# Substitutions at a Lysine-Rich Helical Surface: A Minibinder Worked Example

The surface covered by the binder lies mostly on helices of the target, a DUF2258 domain-containing protein. It is rich in positive charge, with Lys23, Lys28, Lys30, Arg31, Lys46, Lys50 and Arg58 all exposed. Between these lie nonpolar and aromatic residues: Ile26, Phe27, Tyr34, Leu35, Trp53, Leu54 and Ile61. Asp62 is a rare acidic spot, and Pro20, Phe38, Thr39, Lys40 and Ser70 sit in loops at the edges.

Target sequence: MKETFWESFMPLTQRFKISPTSKGAIFKLKRWFYLNFFTKISAEVKERNKQAWLELSRRLIDEINRRGASDKPARITLEYEKGANNEFTPLRATVELMEIKPLEVFTIELGKEERKVEEKTGEAEILKAQLSQLLKKAQELGISVEELIKRQS

The binder is an 85-residue minibinder. Its helix 2 lay across the middle of this surface, while helix 3 and the neighboring loops covered the flanks.

Starting binder sequence: NIFKILKSLFSIFKEYSENDDDGFGSGSFSEEEFEIFDIFYEIFFEIIDENGFGSPEIKEKLIDIFDESDFDDFDAFFEILESLQ

Every structure and every effect on binding described here was computed by a model; none was measured. Each candidate was compared with the template, meaning the best design up to that point.

## 1. L9M, E15Q, D67T

Three binder positions changed. Leu9, in helix 1, touched nothing on the target. Glu15, also in helix 1, only grazed the target's Leu127 and Gln130. Asp67, in helix 3, sat at the margin of the target's Gln14, Phe16, Lys28 and Trp32.

The modelled interface was essentially unchanged, and the template stayed as it was. Thr67 now packed against the target's Trp32, but binder Leu62 lost its contact with Leu35. Met9 and Gln15 made no steady contact. Small gains and losses probably offset each other.

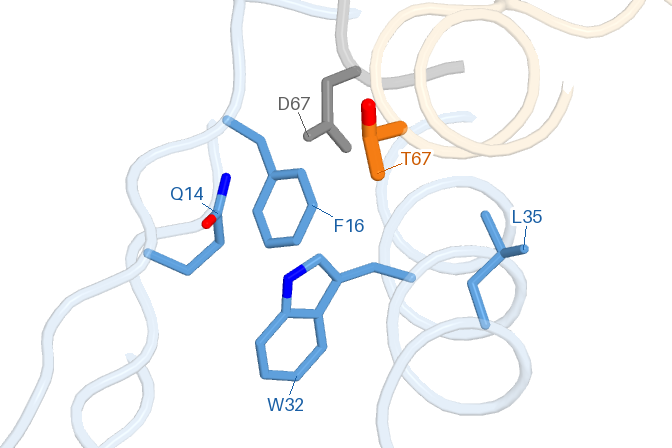
Close-up of D67T near target residues Gln14, Phe16, Trp32 and Leu35, with the old side chain gray, the new one orange and the target blue. The close-ups each come from a single predicted structure, whose polar contacts are dashed; some don't hold up in repeat predictions, and the text doesn't count them.

## 2. L62M, D67N, F71M

In helix 3 of the binder, Leu62 packed on the target's Leu35, and Asp67 was again a marginal neighbor. Phe71, in the loop after helix 3, packed on the target's Phe27.

Predicted affinity neither rose nor fell appreciably, so the template was kept. Met62 still covered Leu35, as expected of one nonpolar side chain replacing another. Met71 left Phe27 for a faint contact with Arg31, and Asn67 stayed marginal. The pose also shifted, costing binder Asp70 its contact with Pro20.

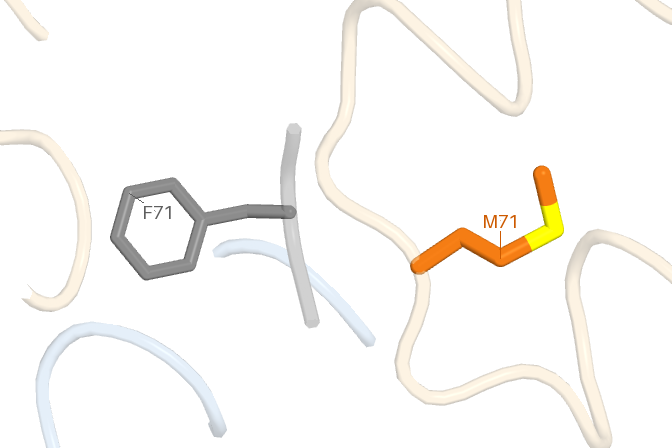
Close-up of F71M, with the old binder laid onto the new pose; no target residue is close enough to be drawn.

## 3. E31Y, F45M

Both substitutions fell in helix 2 of the binder. Glu31 placed a negative charge close to the target's Asp62, also negative. Phe45 packed on the target's Tyr34, Leu35 and Thr39.

The modelled interface improved, and this candidate became the new template. Tyr31 packed on Arg58, Ile61 and Asp62 and formed a hydrogen bond with Asp62, while Met45 kept all the contacts of Phe45. Replacing a like-charge clash with a hydrogen bond is a plausible reason, though the two substitutions were not tested apart.

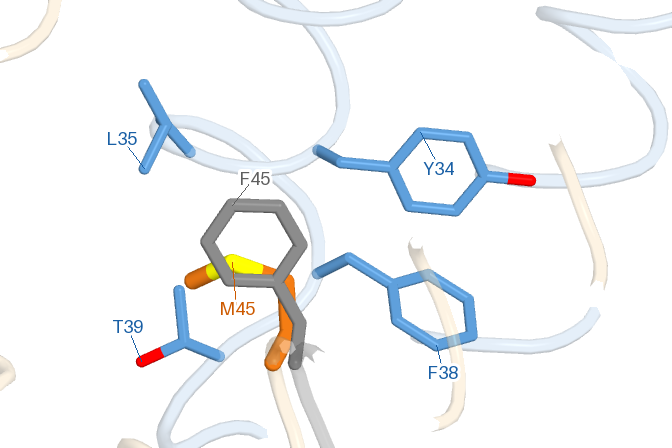
Close-up of F45M beside target residues Tyr34, Leu35, Phe38 and Thr39.

## 4. Y31M, D38E

The first substitution removed the newly placed Tyr31, with its hydrogen bond to the target's Asp62. The second lengthened Asp38, a helix 2 residue that formed a salt bridge with the target's Lys30 and hydrogen bonds with Tyr34 and Trp53.

Predicted affinity fell sharply, and the template stood. The model settled on no reliable arrangement, so there were no new contacts to read. Methionine cannot hydrogen bond to Asp62 as tyrosine did, which may have contributed; the share owed to D38E is unknown.

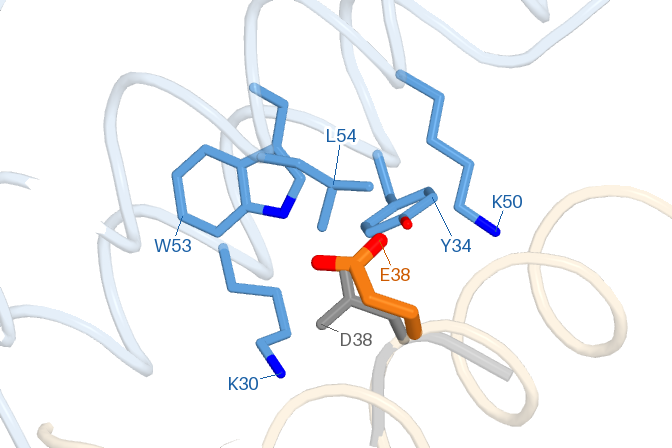
Close-up of D38E, laid onto the earlier design's pose, with target residues Lys30, Tyr34, Lys50, Trp53 and Leu54.

## 5. F34D, F66Y, D67S

Phe34, in helix 2 of the binder, was buried against the target's Ile26, Phe27, Lys30, Trp53 and Ile61. In helix 3, Phe66 packed on Arg31 and Leu35, while Asp67 contacted Lys17 and hydrogen bonded to its backbone.

The modelled interface deteriorated severely, leaving the template in place. Again the placement was too uncertain for contacts to be assigned. A likely factor is the negative charge of Asp34 among largely nonpolar neighbors, although three substitutions came together.

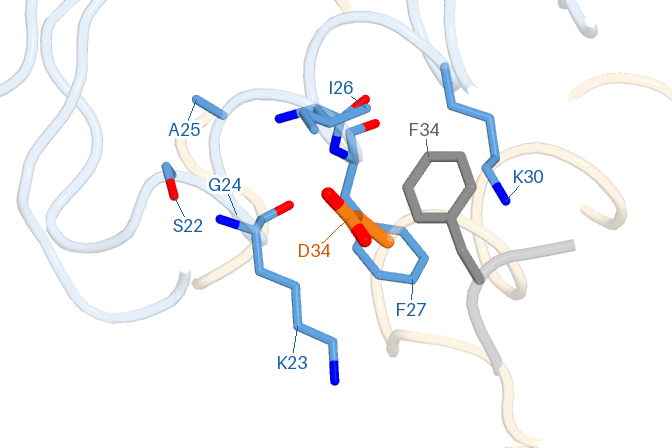
Close-up of F34D, laid onto the earlier design's pose, with target residues Ser22, Lys23, Gly24, Ala25, Ile26, Phe27 and Lys30.

## 6. F3I, F29I, G52R

Phe3 in helix 1 and Gly52 in the loop after helix 2 touched nothing on the target. Phe29, in the loop before helix 2, packed on the target's Lys23, Ile61 and Ser70, and its backbone hydrogen bonded to Asn65.

Predicted affinity rose, and all three substitutions passed into the template. Ile29 reproduced every contact of Phe29, and the other two positions still touched nothing. Binder Ser17 gained a hydrogen bond to Lys23, but Glu33 lost its salt bridge with that same lysine. The contacts do not explain the gain.

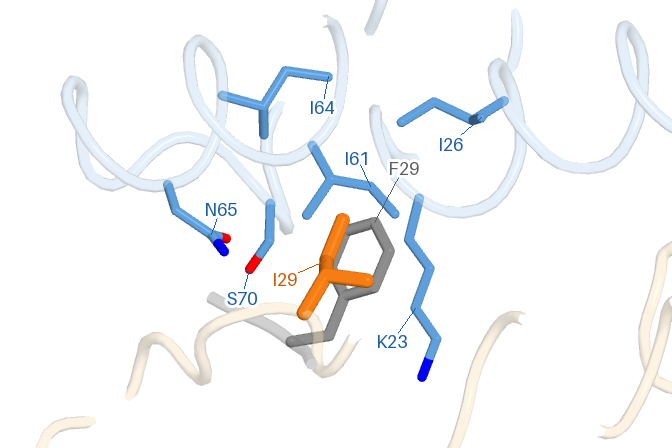
Close-up of F29I with target residues Lys23, Ile26, Ile61, Ile64, Asn65 and Ser70.

## 7. G25K, F74Y

Gly25, in the loop before helix 2, made no contact with the target. Phe74, in helix 4, came only marginally near the target's Arg31.

The modelled interface deteriorated, so neither substitution was kept. Lys25 still touched nothing, and Tyr74 remained at the same faint distance from Arg31. Nothing in the contacts accounts for the loss.

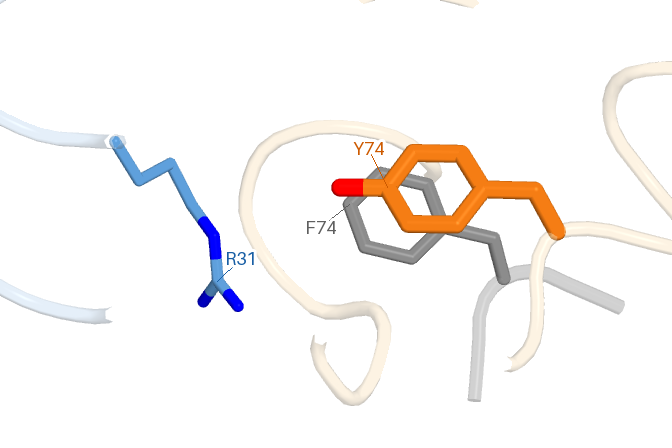
Close-up of F74Y near the target's Arg31.

## 8. S17R, G25S, E42I

Ser17, in helix 1 of the binder, hydrogen bonded to the target's Lys23 through both its backbone and its side chain. Gly25 was free of contacts. Glu42, in helix 2, packed on Tyr34, Phe38 and Lys50 and formed a salt bridge with Lys50.

A fall in predicted affinity followed, and the template was retained. Ile42 still packed on Tyr34 and Phe38 but lost Lys50, while Arg17 and Ser25 made no steady contact. An uncharged isoleucine cannot pair with a lysine, which probably contributed, but the loss of Ser17 is an equally open explanation.

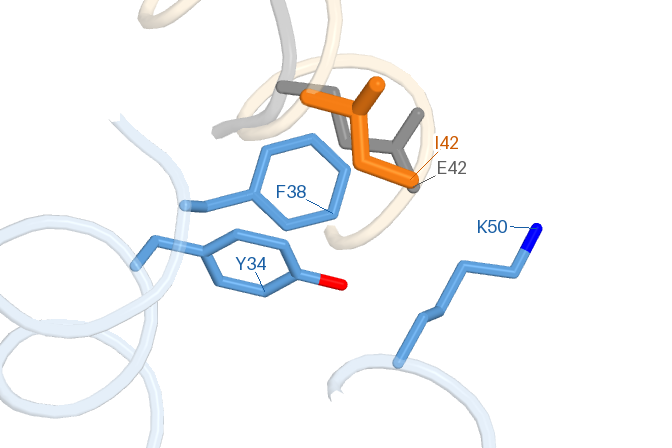
Close-up of E42I with target residues Tyr34, Phe38 and Lys50.

## 9. S17Q, M45D

Ser17 was replaced again, with its hydrogen bonds to the target's Lys23. Met45, in helix 2, packed on the target's Tyr34, Leu35 and Thr39.

The modelled interface became worse, and the template did not change. Asp45 formed a salt bridge with Lys46 and packed on Phe38 and Thr39, but gave up Tyr34 and Leu35. Gln17 barely reached Gly24, and the pose shifted. The new charge suited the lysine but probably not the nonpolar ground that methionine had covered.

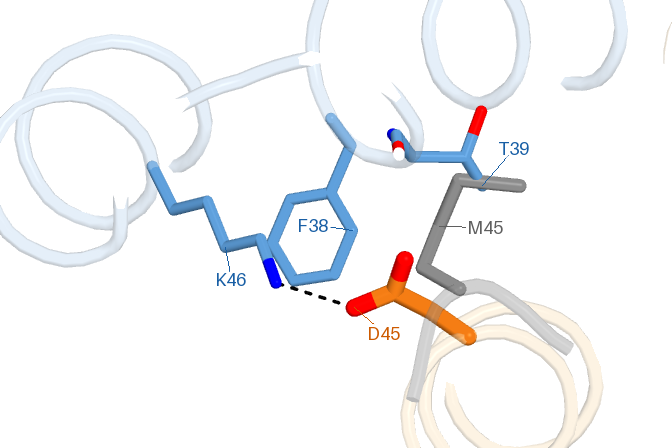
Close-up of M45D, with the old binder laid onto the new pose, and target residues Phe38, Thr39 and Lys46.

## 10. Y31I, E35D, F71G

Tyr31 packed on the target's Arg58, Ile61 and Asp62 and hydrogen bonded to Asp62. One helical turn along, Glu35 packed on Leu54 and formed a salt bridge with Arg58. Phe71 packed on Phe27.

Predicted affinity dropped steeply, and the template was kept. Ile31 held Arg58 and Ile61 but lost Asp62. Asp35 retained its salt bridge but not Leu54, and Gly71 gave up Phe27. Isoleucine has no polar group for Asp62 and glycine no side chain for Phe27, so several small losses may have added up.

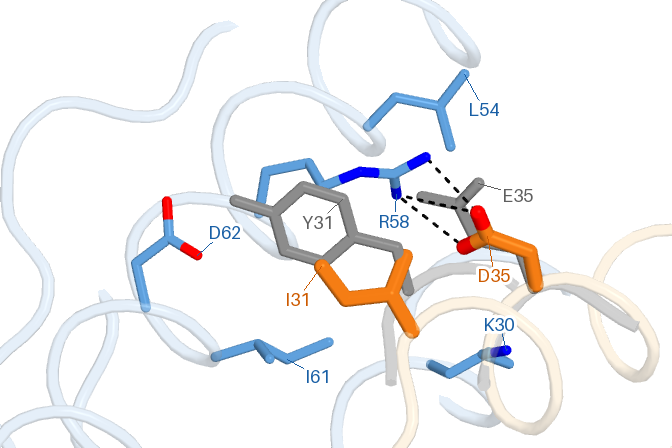
Close-up of Y31I and E35D with target residues Lys30, Leu54, Arg58, Ile61 and Asp62.

## 11. Y31H, E35D

The same two helix 2 positions changed, this time with histidine at 31, and with Phe71 left alone.

The modelled interface deteriorated, though less drastically than in the previous candidate, and the template remained. His31 packed on the target's Arg58 and Ile61 and preserved the hydrogen bond to Asp62. Asp35 again kept Arg58 and lost Leu54, as its shorter side chain might suggest. Which substitution did the harm was not resolved.

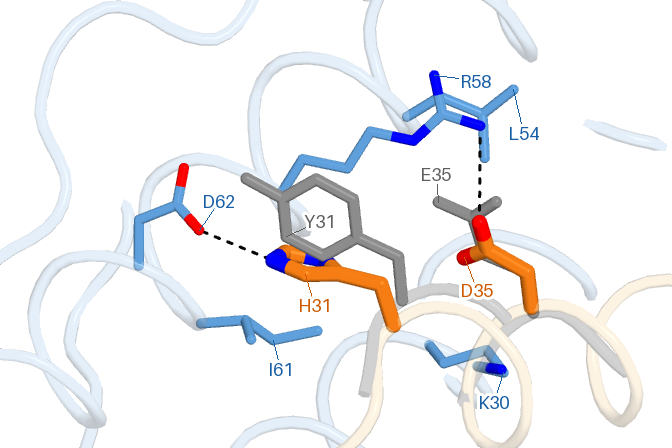
Close-up of Y31H and E35D with target residues Lys30, Leu54, Arg58, Ile61 and Asp62.

## 12. S26H, M45S, F74N

Ser26, in the loop before helix 2, had no target contact, and Phe74 in helix 4 was only marginally near Arg31. Met45 held its nonpolar position over the target's Tyr34, Leu35 and Thr39.

Predicted affinity fell, and the template was left as it was. Ser45 hydrogen bonded to the backbone of Tyr34 but lost the packing. His26 touched nothing, and Asn74 only skimmed Phe27 and Arg31. Serine is small and polar, a likely handicap beside Leu35.

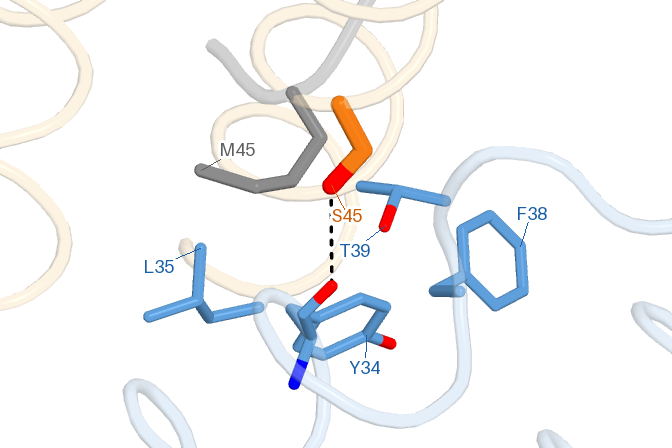
Close-up of M45S with target residues Tyr34, Leu35, Phe38 and Thr39.

## 13. G23K, S28G, D67R, D70E

Gly23, in the loop before helix 2, was clear of the target, and Ser28 in the same loop only brushed Asn65 and Ser70. Asp67, in helix 3, packed on the target's Leu35. Asp70, in the following loop, came faintly near Arg31.

The modelled interface improved, and all four substitutions entered the template. Arg67 still packed on Leu35, and Glu70 now packed on Pro20, perhaps because it is longer than aspartate. Elsewhere, binder Tyr41 gained a hydrogen bond to Arg31, and Met45 reached Phe38. Lys23 of the binder touched nothing, and Gly28 stayed marginal. No single substitution can be credited.

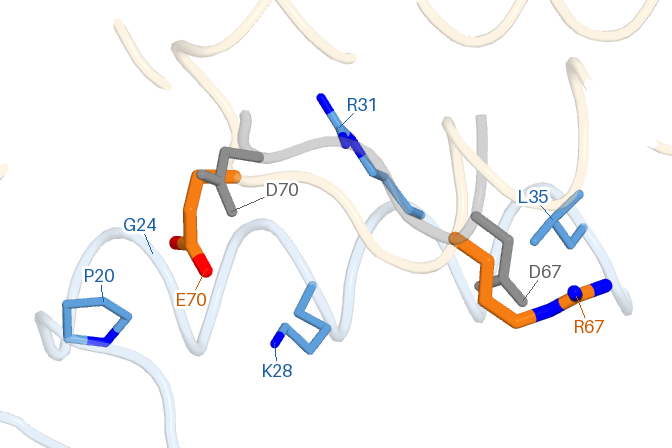
Close-up of D70E and D67R with target residues Pro20, Gly24, Lys28, Arg31 and Leu35.

## 14. G28K, E70D, F71D, E82K

Gly28 barely met the target's Asn65 and Ser70. Glu70 packed on Pro20, Phe71 on Lys23 and Phe27, and Glu82 in helix 4 on nothing.

Predicted affinity collapsed, and the template was preserved. Lys28 packed on Asn65, but Asp70 lost Pro20, and Asp71 made no steady contact. Lys82 stayed clear of the target, and the pose shifted. Aspartate lacks the aromatic bulk that had covered Phe27, one probable cause among four substitutions.

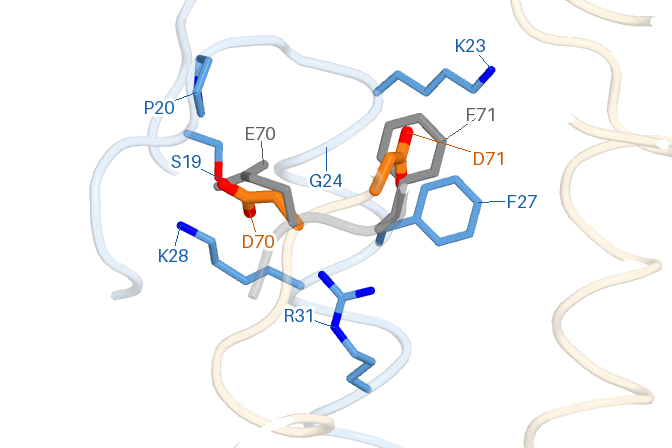
Close-up of F71D and E70D with target residues Ser19, Pro20, Lys23, Gly24, Phe27, Lys28 and Arg31.

## 15. F10I, G28R

Phe10, in helix 1, made no target contact, and Gly28 was again the marginal neighbor of Asn65 and Ser70.

The modelled interface deteriorated greatly, so the template went forward unaltered. Arg28 gained packing on the target's Asn65, yet the pose shifted, and binder Tyr41 and Ser69 lost side-chain hydrogen bonds to Arg31. The contacts do not show which substitution caused this.

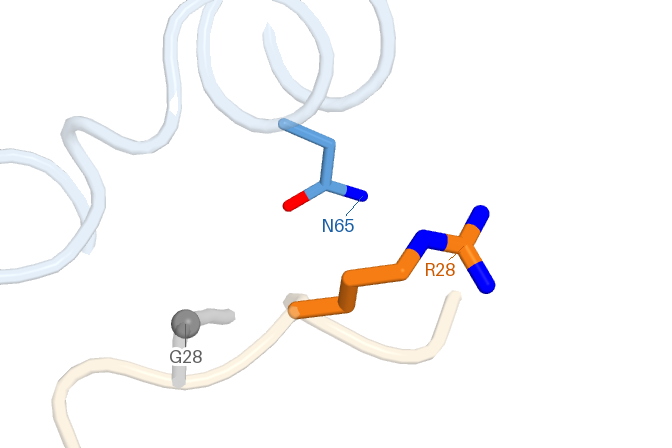
Close-up of G28R, with the old binder laid onto the new pose, and the target's Asn65.

## 16. F66N, E68Q, E70F, F71L

This candidate altered the end of helix 3 and the loop after it. Phe66 packed on the target's Arg31 and Leu35, and its backbone hydrogen bonded to Arg31. Glu68 formed a salt bridge with Lys17, Glu70 packed on Pro20, and Phe71 packed on Lys23 and Phe27.

A large fall in predicted affinity resulted, and the template held. Asn66 barely touched Arg31, Gln68 and Leu71 lost their contacts, and Phe70 packed on Phe27 instead of Pro20. The pose shifted as well. Neutral glutamine cannot form a salt bridge with Lys17, but that was only one of several losses.

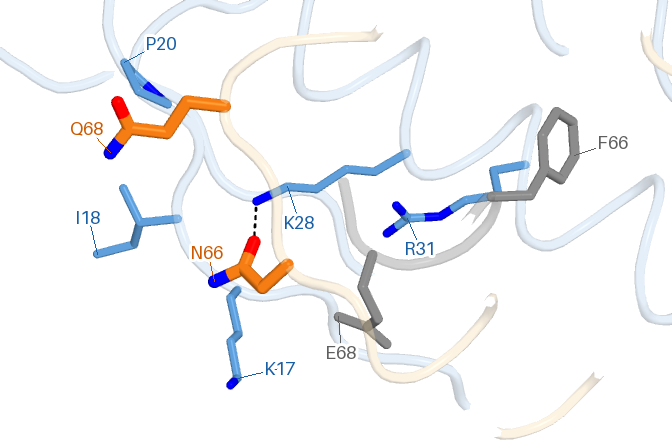
Close-up of F66N and E68Q, with the old binder laid onto the new pose, and target residues Lys17, Ile18, Pro20, Lys28 and Arg31.

## 17. G28R, F37V, E46D

Gly28 had its faint contacts with the target's Asn65 and Ser70. In helix 2, Phe37 packed on Phe27, and Glu46 formed a salt bridge with Lys46.

The modelled interface was far poorer, and the template stayed. Oddly, the direct contacts survived: Val37 still packed on Phe27, Asp46 kept its salt bridge, and Arg28 packed on Asn65. Losses appeared nearby, where binder Tyr41 gave up Phe27 and its hydrogen bond to Arg31. These changes explain the size of the drop only in part.

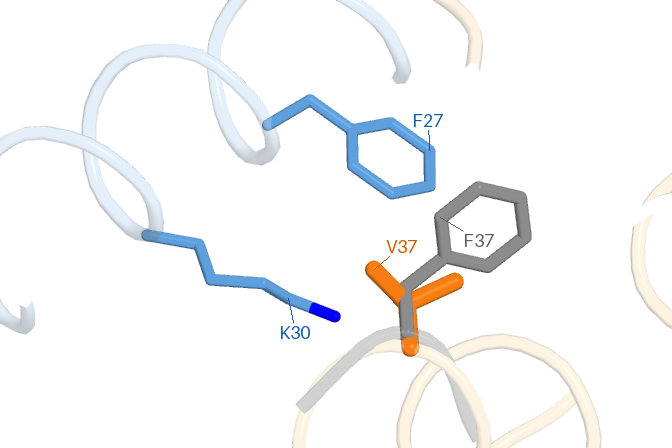
Close-up of F37V with target residues Phe27 and Lys30.

## 18. D21H, E46D

Asp21, near the end of helix 1, touched nothing on the target. Glu46 again held its salt bridge with the target's Lys46.

Predicted affinity fell heavily, and the template was unchanged. Asp46 kept the salt bridge and His21 made no contact, but the pose shifted. Binder Tyr41 lost its hydrogen bond to Arg31, Glu42 its hydrogen bond to Tyr34, and Asp49 its salt bridge with Lys40. The shorter Asp46 may have drawn the helix into a different position, but D21H cannot be excluded.

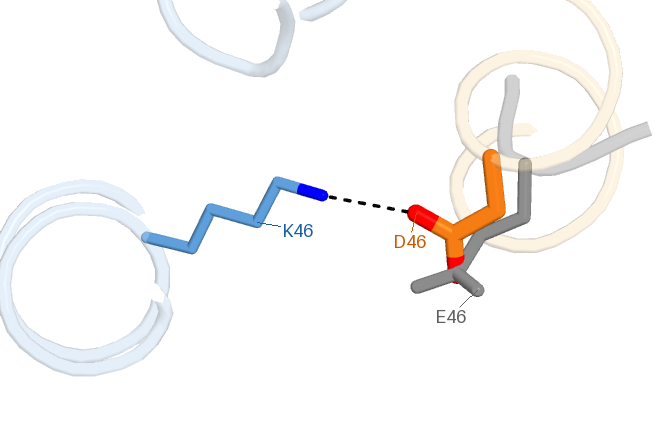
Close-up of E46D, with the old binder laid onto the new pose, and the target's Lys46.

## 19. D20E, Y31K

Asp20, in helix 1, formed a salt bridge with the target's Lys23. Tyr31 packed on Arg58, Ile61 and Asp62 and hydrogen bonded to Asp62.

The modelled interface held level, and the template was not replaced. Lys31 packed on Arg58 and Ile61 and formed a salt bridge with Asp62, a natural pairing of opposite charges. Glu20 lost Lys23, but neighboring Asp21 took up that salt bridge.

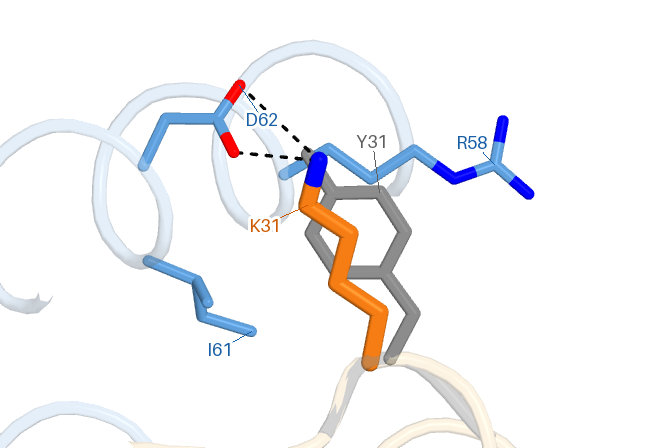
Close-up of Y31K with target residues Arg58, Ile61 and Asp62.

## The final design

The best design overall was the candidate from section 13. It carried F3I, G23K, S28G, F29I, E31Y, F45M, G52R, D67R and D70E, and its predicted affinity was far above that of the starting binder.

Final binder sequence: NIIKILKSLFSIFKEYSENDDDKFGSGGISYEEFEIFDIFYEIFMEIIDENRFGSPEIKEKLIDIFRESEFDDFDAFFEILESLQ

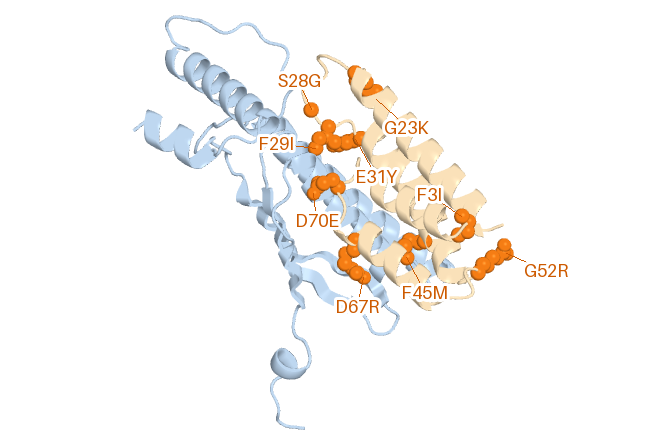
The whole final complex, with the target pale blue, the binder pale orange and the side chains that differ from the start shown as orange spheres.

## What this target wants from a binder

The predictions favor a binder whose helix 2 carries most of the interface, alternating nonpolar and acidic side chains. Phe34 covers the target's Ile26, Phe27, Trp53 and Ile61, and the one charged replacement there came with a severe loss. Position 45 favors a sizeable nonpolar side chain over Tyr34 and Leu35: methionine served well, while aspartate and serine appeared only in weaker candidates.

The many lysines call for acids. Asp38, Glu42, Glu46 and Asp49 face Lys30, Lys50, Lys46 and Lys40, and Glu35 faces Arg58. Length seems to matter too, since shortening Glu35 or Glu46 to aspartate accompanied losses each time, even with the salt bridge kept. Asp62 calls for the opposite. Position 31 there favors tyrosine, with lysine about equal, over the original glutamate. Methionine, isoleucine and histidine did worse, always alongside other substitutions.

On the flank, Phe66 and Phe71 appear worth keeping. Methionine at 71 was tolerated in the starting design, but glycine, aspartate and leucine came with large losses. Glu68 pairs with Lys17, and Glu70 packs on Pro20. At position 28, glycine looks safer than lysine or arginine, which gained a contact yet always accompanied a steep decline. Because most substitutions were tested in groups, these are leanings of a model, best checked one at a time and then by experiment.